Varying a two-helix minibinder against 3-ketoacyl-ACP reductase

The target is 3-ketoacyl-ACP reductase from Hyphomicrobiales, or possibly one domain of it: MGVAVVTGGATGIGFATVAHLIEAGWRVAFFSQTRERVEAAAVDLRAHFPAWKIHADTVDLRDEGGLCRFFANVRERWGTVSALVCNAGYSPKGPDDQRLALGKMPLAKWDDVIRVNLTGAFLCCREVLLGMAEARQGRIVLIGSLAARTQPKIAGASYVASKSALAGLARSIVSEYAGLGITVNTICPGRILSNMTGPPETPGNRAALARIPIGRLGGPEDISRVIEFLVRPDSDFINGAIIDVNGGEFAPS

The starting design is a minibinder of 65 residues: SKKERKKLVNAIFEEISEDVMAAGKELRRWKKKTKSKEDLELYKKLMKILDNIEKSYDEVWYEVN

Predicted structure:
Amino acid sequence: MGVAVVTGGATGIGFATVAHLIEAGWRVAFFSQTRERVEAAAVDLRAHFPAWKIHADTVDLRDEGGLCRFFANVRERWGTVSALVCNAGYSPKGPDDQRLALGKMPLAKWDDVIRVNLTGAFLCCREVLLGMAEARQGRIVLIGSLAARTQPKIAGASYVASKSALAGLARSIVSEYAGLGITVNTICPGRILSNMTGPPETPGNRAALARIPIGRLGGPEDISRVIEFLVRPDSDFINGAIIDVNGGEFAPS
Amino acid sequence: SKKERKKLVNAIFEEISEDVMAAGKELRRWKKKTKSKEDLELYKKLMKILDNIEKSYDEVWYEVN
């Protein structure tokens, strides 16, 4: 059985992915930056799955040393990481819960989003690539966004830039590592119900619903299902793909 | 009782899973120290035994839980 790491695994898409991968037979390690959320997720998972398949930790992606220790602990416990899901990230809002206009965005807020959403993904990829290359087997899934694919409706420029840059990171990894049995794919979710997006009846969620041809908002499991498929050993011919999962809201040709 | 059986089986699995994990750690430490092709093939065989033990645990765990 393989060893998977899921970043931002305590809530939303990340948690659904952790649960789905354990059910599919993976040993899964995950982290998020909020201790209370990590602990609650671990309690919930232990009620449904064997405890020895679960490794939960509190890590801030801004803390390179803490991140390095997390991956070292996983390798010590379970050996080489064979699947990585880079899901952690955030989309900042202004004081009135509105996106910050680019012309008024402080550099520090820009840098922080790049640090978490892009640099954090890079650091996690760097932690697993040497082991995956040695084993000649690896699966990396980057969680992008609809906002990186077409005109953003809600997301601010820092989030859009950070999520768009993931395609470049993926392209570089494909170029260097495809010959070593490693695939890298990006999933771009549309509007998914979560703590981040709030209840379905909010004005933002109602507006998003009007744009979605399938006639419903997505759930975290709509994404975790695709992740589980992509990390399978026999999914090796899917490499460098950008997969839009949005119920038809964005259907490029 | 069903509750007592579940508690006992889960406690047994915790013990065995710790031993399997410890064995896996020792095998990985051994692999780091040796590079011969013969030893690497033996390593692969021993890790497969540990993987098969874990598959068997999964089946029983889900029957009980």

The site has two neighboring patches. On one, target W52 and the H48, F49 and P50 stretch offer rings to pack against, flanked by the positive charges of target R27 and K53. The binder covers this mainly with helix 2. The other patch, target E76 through G79, faces helix 1 and offers an acidic side chain and accessible backbone.

All structures and binding changes here are computed, and none has been checked by experiment. Each design is compared with the template, meaning the best design so far.

1. What happens with K to H at position 25 and E to D at position 54? Binder K25 rests against target E76, while binder E54 forms a salt bridge with target R27 and touches W52. The pair is expected to reduce affinity, and the model cannot place the binder reliably. Both new side chains are shorter, so lost reach may contribute, though their effects cannot be separated.

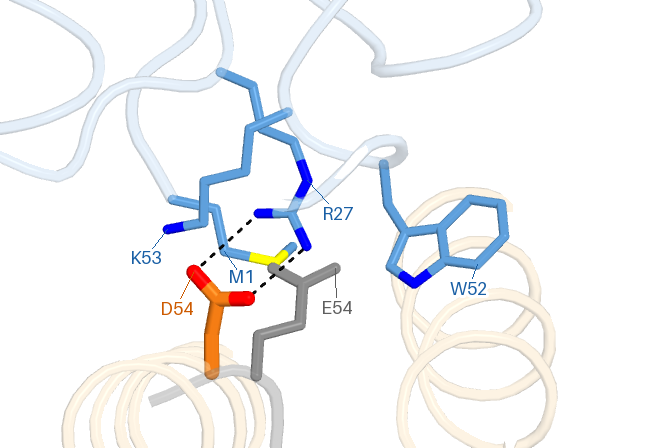
E to D at position 54 near target R27, W52 and K53, with the old side chain in gray, the new one in orange and target residues in blue. Here and below, any dashes link polar atoms that lie close in one sampled model; the text goes by what most predictions agree on, which may be fewer bonds.

2. How does the binder respond to Y to M at position 57 and W to V at position 61? On helix 2, Y57 lies against target W52, and W61 covers target H48, F49 and P50. The result is a predicted loss, with no dependable bound arrangement. Valine probably cannot cover the surface that tryptophan's broad ring does, though position 57 changes too.

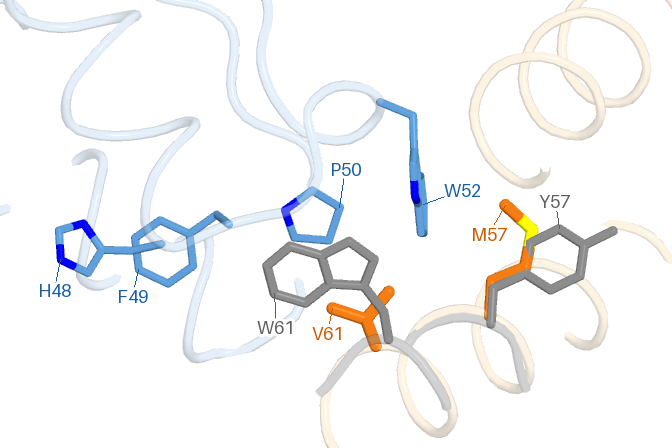
W to V at position 61 and Y to M at position 57, beside target H48, F49, P50 and W52.

3. What about E to D at position 54 with W to E at position 61? The old glutamate meets target R27 and W52, and the tryptophan spans target H48 to P50. This is computed to be unfavorable, and the binding geometry is uncertain. A charged carboxylate is plausibly a poor partner for the nonpolar rings of target F49 and P50.

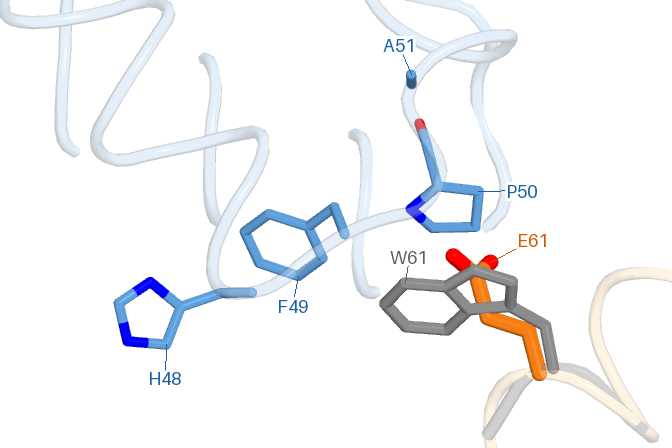
W to E at position 61, overlaid on the template's pose near target H48, F49, P50 and A51.

4. Where do S to V at position 17 and W to H at position 61 lead? S17, on helix 1, touches target W52, and binder W61 again starts against target H48 to P50. By the model, this design is less likely to bind and has no clear placement. Histidine keeps a ring but may be too small and polar, and the valine could also contribute.

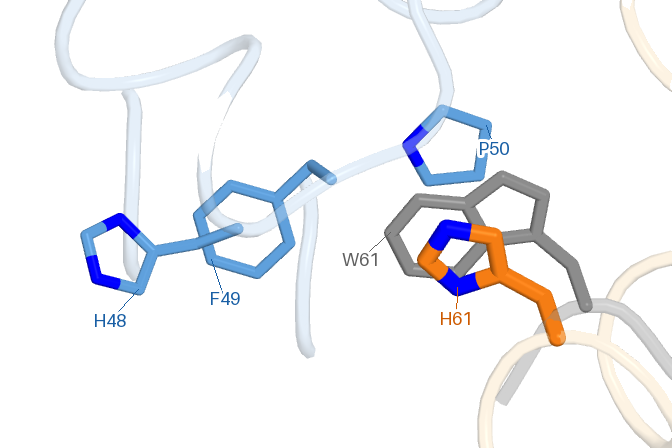
W to H at position 61, with target H48, F49 and P50.

5. What follows from F to L at position 13 and E to F at position 54? F13, on helix 1, makes no consistent target contact, while binder E54 engages target R27 and W52. The modelled interface improves greatly, and this becomes the template. Binder F54 gives up the salt bridge but lies against target W52, which gains a hydrogen bond from binder D58 and loses touch with binder S17. Ring packing may help. So may L13, perhaps through the binder's own packing, since it has no steady hold on the target.

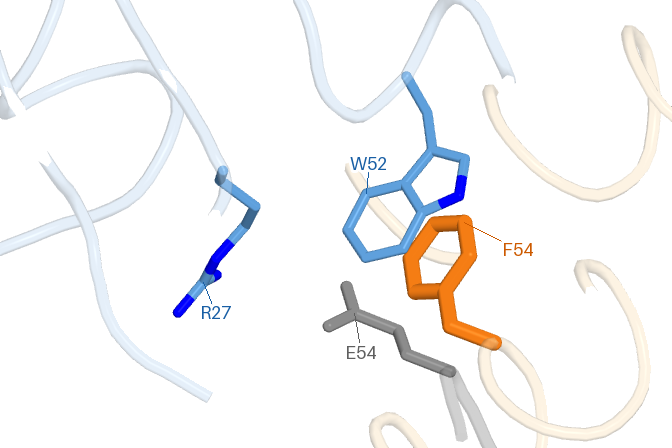
E to F at position 54, with target R27 and W52.

6. How do F to L at position 54 and D to V at position 58 fare? Both old residues touch target W52, and binder D58 also hydrogen-bonds to it and pairs with target K53. A large loss is predicted, leaving no trustworthy pose. Valine can make neither of aspartate's polar interactions, a likely part of the cost.

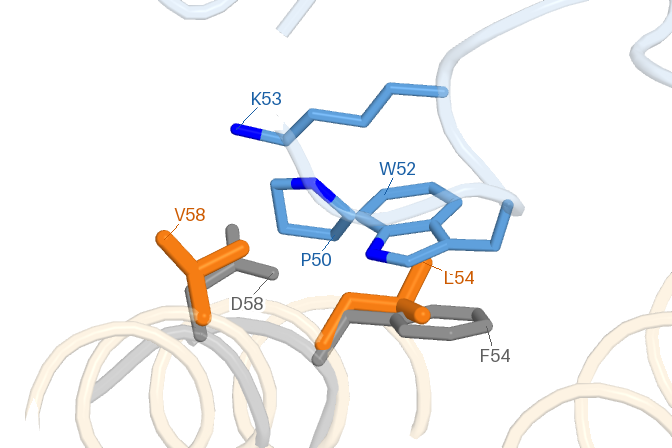
D to V at position 58 and F to L at position 54, overlaid on the template's pose near target P50, W52 and K53.

7. What is the effect of R to Q at position 28 and D to K at position 58? R28, on helix 1, hydrogen-bonds to the backbone of target E76 and R77 and lies along W78 and G79. Binder D58 holds target W52 and K53. Affinity is expected to fall sharply, and the model settles on no clear complex. Glutamine lacks arginine's reach and charge, and the new lysine may repel target K53.

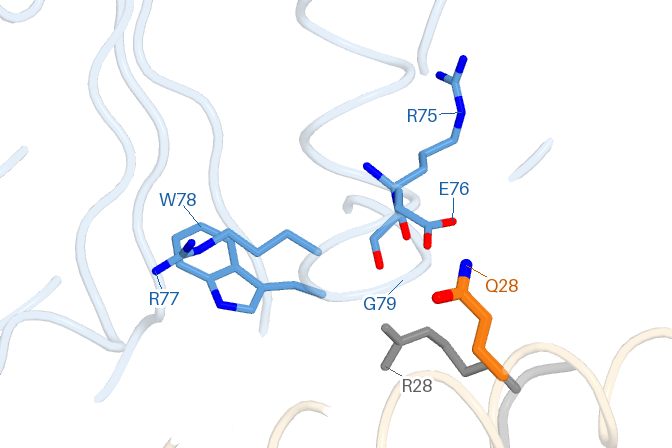
R to Q at position 28, overlaid on the template's pose near target R75 through G79.

8. What comes of D to I at position 58 and Y to D at position 62? Binder D58 contacts target W52 and K53, while Y62, near the end of helix 2, touches target P50. The pair is computed to be strongly unfavorable, with the binder's position unresolved. The chemistry looks mismatched twice, with a hydrocarbon facing a charge and a charge facing proline's ring.

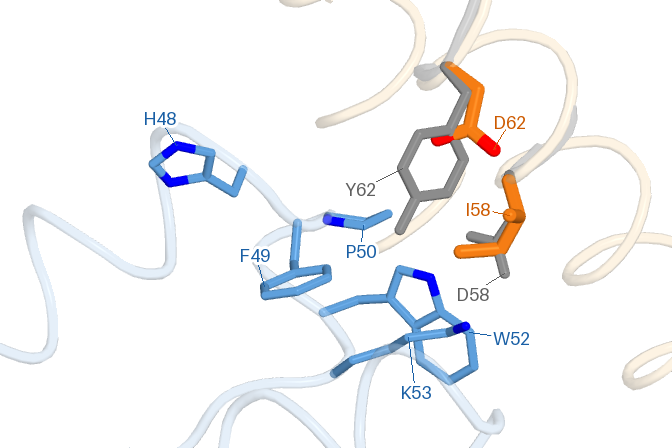
D to I at position 58 and Y to D at position 62, overlaid on the template's pose near target F49, P50, W52 and K53.

9. What about F to D at position 54 with W to Y at position 61? The old rings cover target W52 and target H48 to P50, respectively. Predicted affinity is about the same, so the template stays. Binder D54 bridges to target R27 and K53 while touching W52, and binder Y61 keeps target F49 and P50. Target W52 gains contacts with binder S17 and V20 and a hydrogen bond from binder Y57, while binder R29, D58 and Y62 give up interactions. These shifts may roughly cancel.

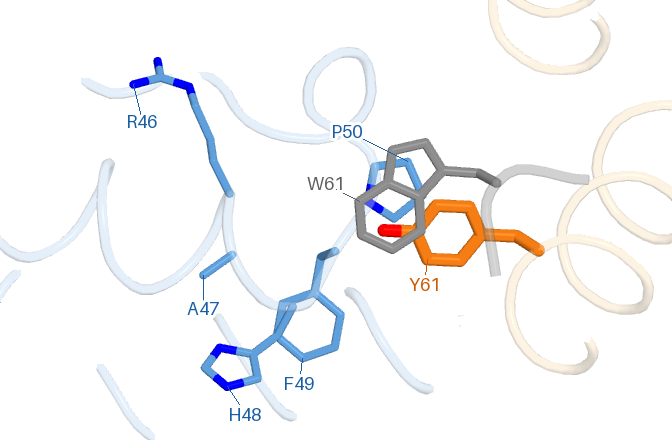
W to Y at position 61, with target R46 through P50.

10. How does helix 1 take M to L at position 21 and K to R at position 25? Its M21 leans on target R77, and its K25 on target E76. There is a predicted gain, and both substitutions carry forward. Binder R25 adds a salt bridge to target E76, whereas binder L21 only grazes target R77 and W78. The charge pair is the likelier explanation, though neither substitution is tested alone.

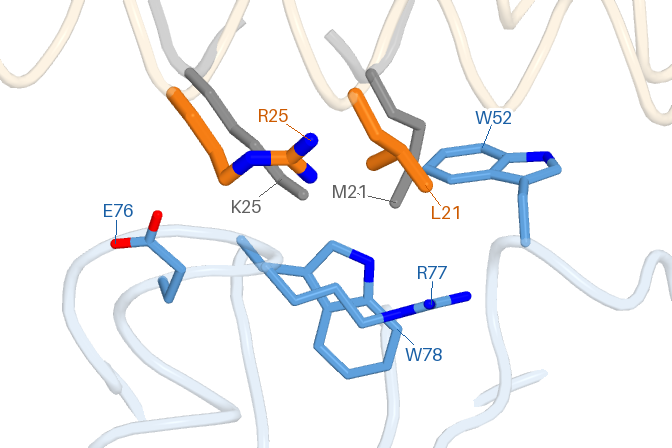
M to L at position 21 and K to R at position 25, with target W52, E76, R77 and W78.

11. What do R to P at position 25 and R to N at position 29 do? Both arginines form salt bridges with target E76. The modelled interface deteriorates. Binder P25 still touches that glutamate, but both bridges vanish, binder N29 has no regular partner, and binder R28 loses its hydrogen bond to the target R77 backbone. Beyond the missing charges, proline may distort helix 1.

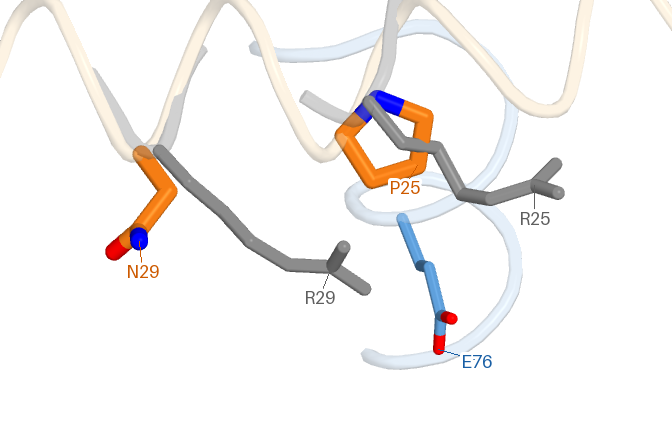
R to P at position 25 and R to N at position 29, with target E76.

12. What happens with L to A at position 21 and R to M at position 28? Binder L21 brushes target R77 and W78, while binder R28 runs along target E76 to G79. The model finds this design far less likely to bind and offers no reliable pose. Methionine cannot donate arginine's hydrogen bonds to the target backbone, which probably matters more than trimming a light contact.

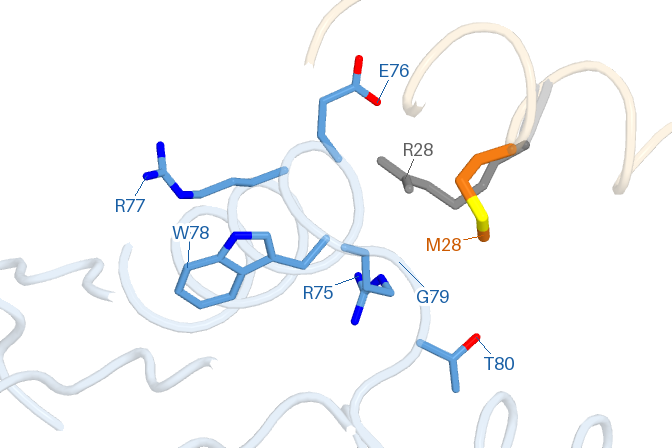
R to M at position 28, overlaid on the template's pose near target R75 through T80.

13. Where do F to E at position 54 and Y to M at position 57 lead? Both rings sit against target W52. The pair is expected to enhance affinity and gives a new template. Both replacements still touch that tryptophan, and the restored glutamate bridges to target R27 and K53. Binder L13 and S17 now reach target W52, binder D58 stops packing against it, and binder L21 settles onto target R77. Flexible methionine may let the helices sit differently. It also appears in design 2's predicted loss, so its companions seem to matter.

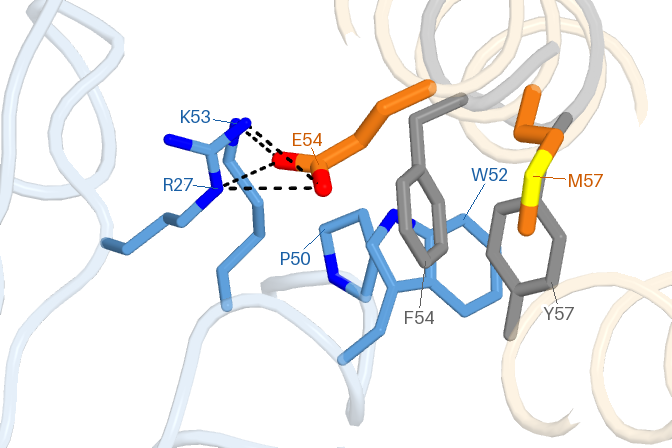
F to E at position 54 and Y to M at position 57, with target R27, P50, W52 and K53.

14. How do R to K at position 25 and E to N at position 54 compare? Binder R25 pairs with target E76, and binder E54 with target R27 and K53. The change is computed to be unfavorable. The lysine keeps contact without a salt bridge, the asparagine only skims target R27 and W52, and binder D51 loses its bridge to target R27. A thinner network of charge pairs is the likely cause.

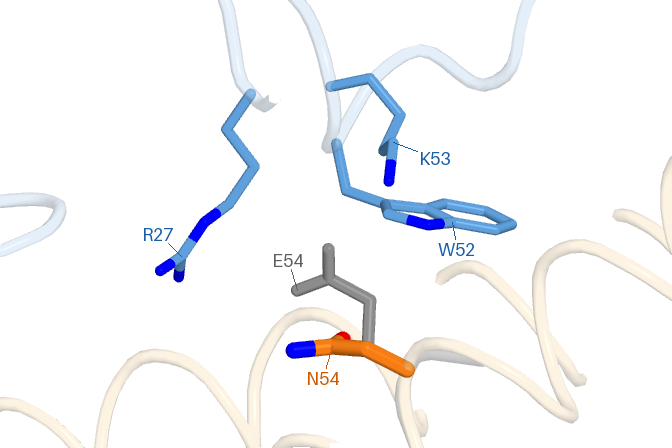
E to N at position 54, with target R27, W52 and K53.

15. What follows from S to G at position 17 and D to E at position 51? Binder S17 touches target W52, and D51, on helix 2, pairs with target R27. The outcome is a predicted loss. The glycine makes no lasting contact, the glutamate merely brushes target M1, and binder D58 no longer packs against target K53. The longer acid may fit the salt bridge poorly, and glycine may loosen the helix.

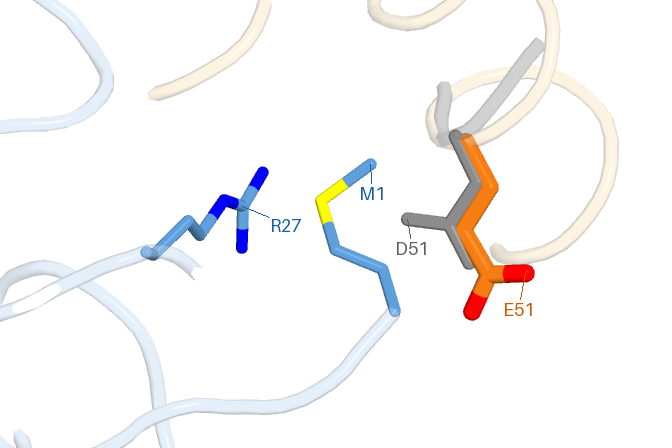
D to E at position 51, with target M1 and R27.

Design 13 is the best of the series, with a large predicted gain over the start. It carries L13, L21, R25 and M57, with position 54 back at glutamate.

Its sequence is: SKKERKKLVNAILEEISEDVLAAGRELRRWKKKTKSKEDLELYKKLMKILDNIEKSMDEVWYEVN

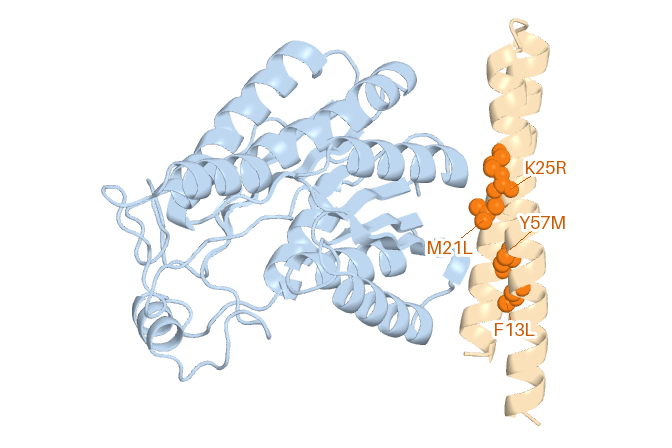
The whole final complex, with the target in pale blue, the binder in pale orange and side chains that differ from the start as orange spheres.

What does this target want from a binder? Because substitutions come in pairs, preferences at single positions are inferences. The predictions favor surrounding target W52 with leucine at binder position 13, serine at 17 and methionine at 57. Beside these, they favor acids facing target R27 and K53: aspartate at binder position 51, glutamate at 54, and aspartate at 58, which also hydrogen-bonds to target W52. Position 54 has some latitude, accepting phenylalanine or aspartate in certain combinations. Large aromatics at binder positions 61 and 62 suit the target's F49 and P50 loop. On helix 1, arginines at 25 and 29 pair with target E76, arginine at 28 holds the nearby target backbone, and leucine at 21 meets target R77.

The predictions disfavor designs that remove the binder's R28 or D58, put a small or charged residue at 61, lengthen the acid at 51, or place proline or glycine along the contact face of helix 1.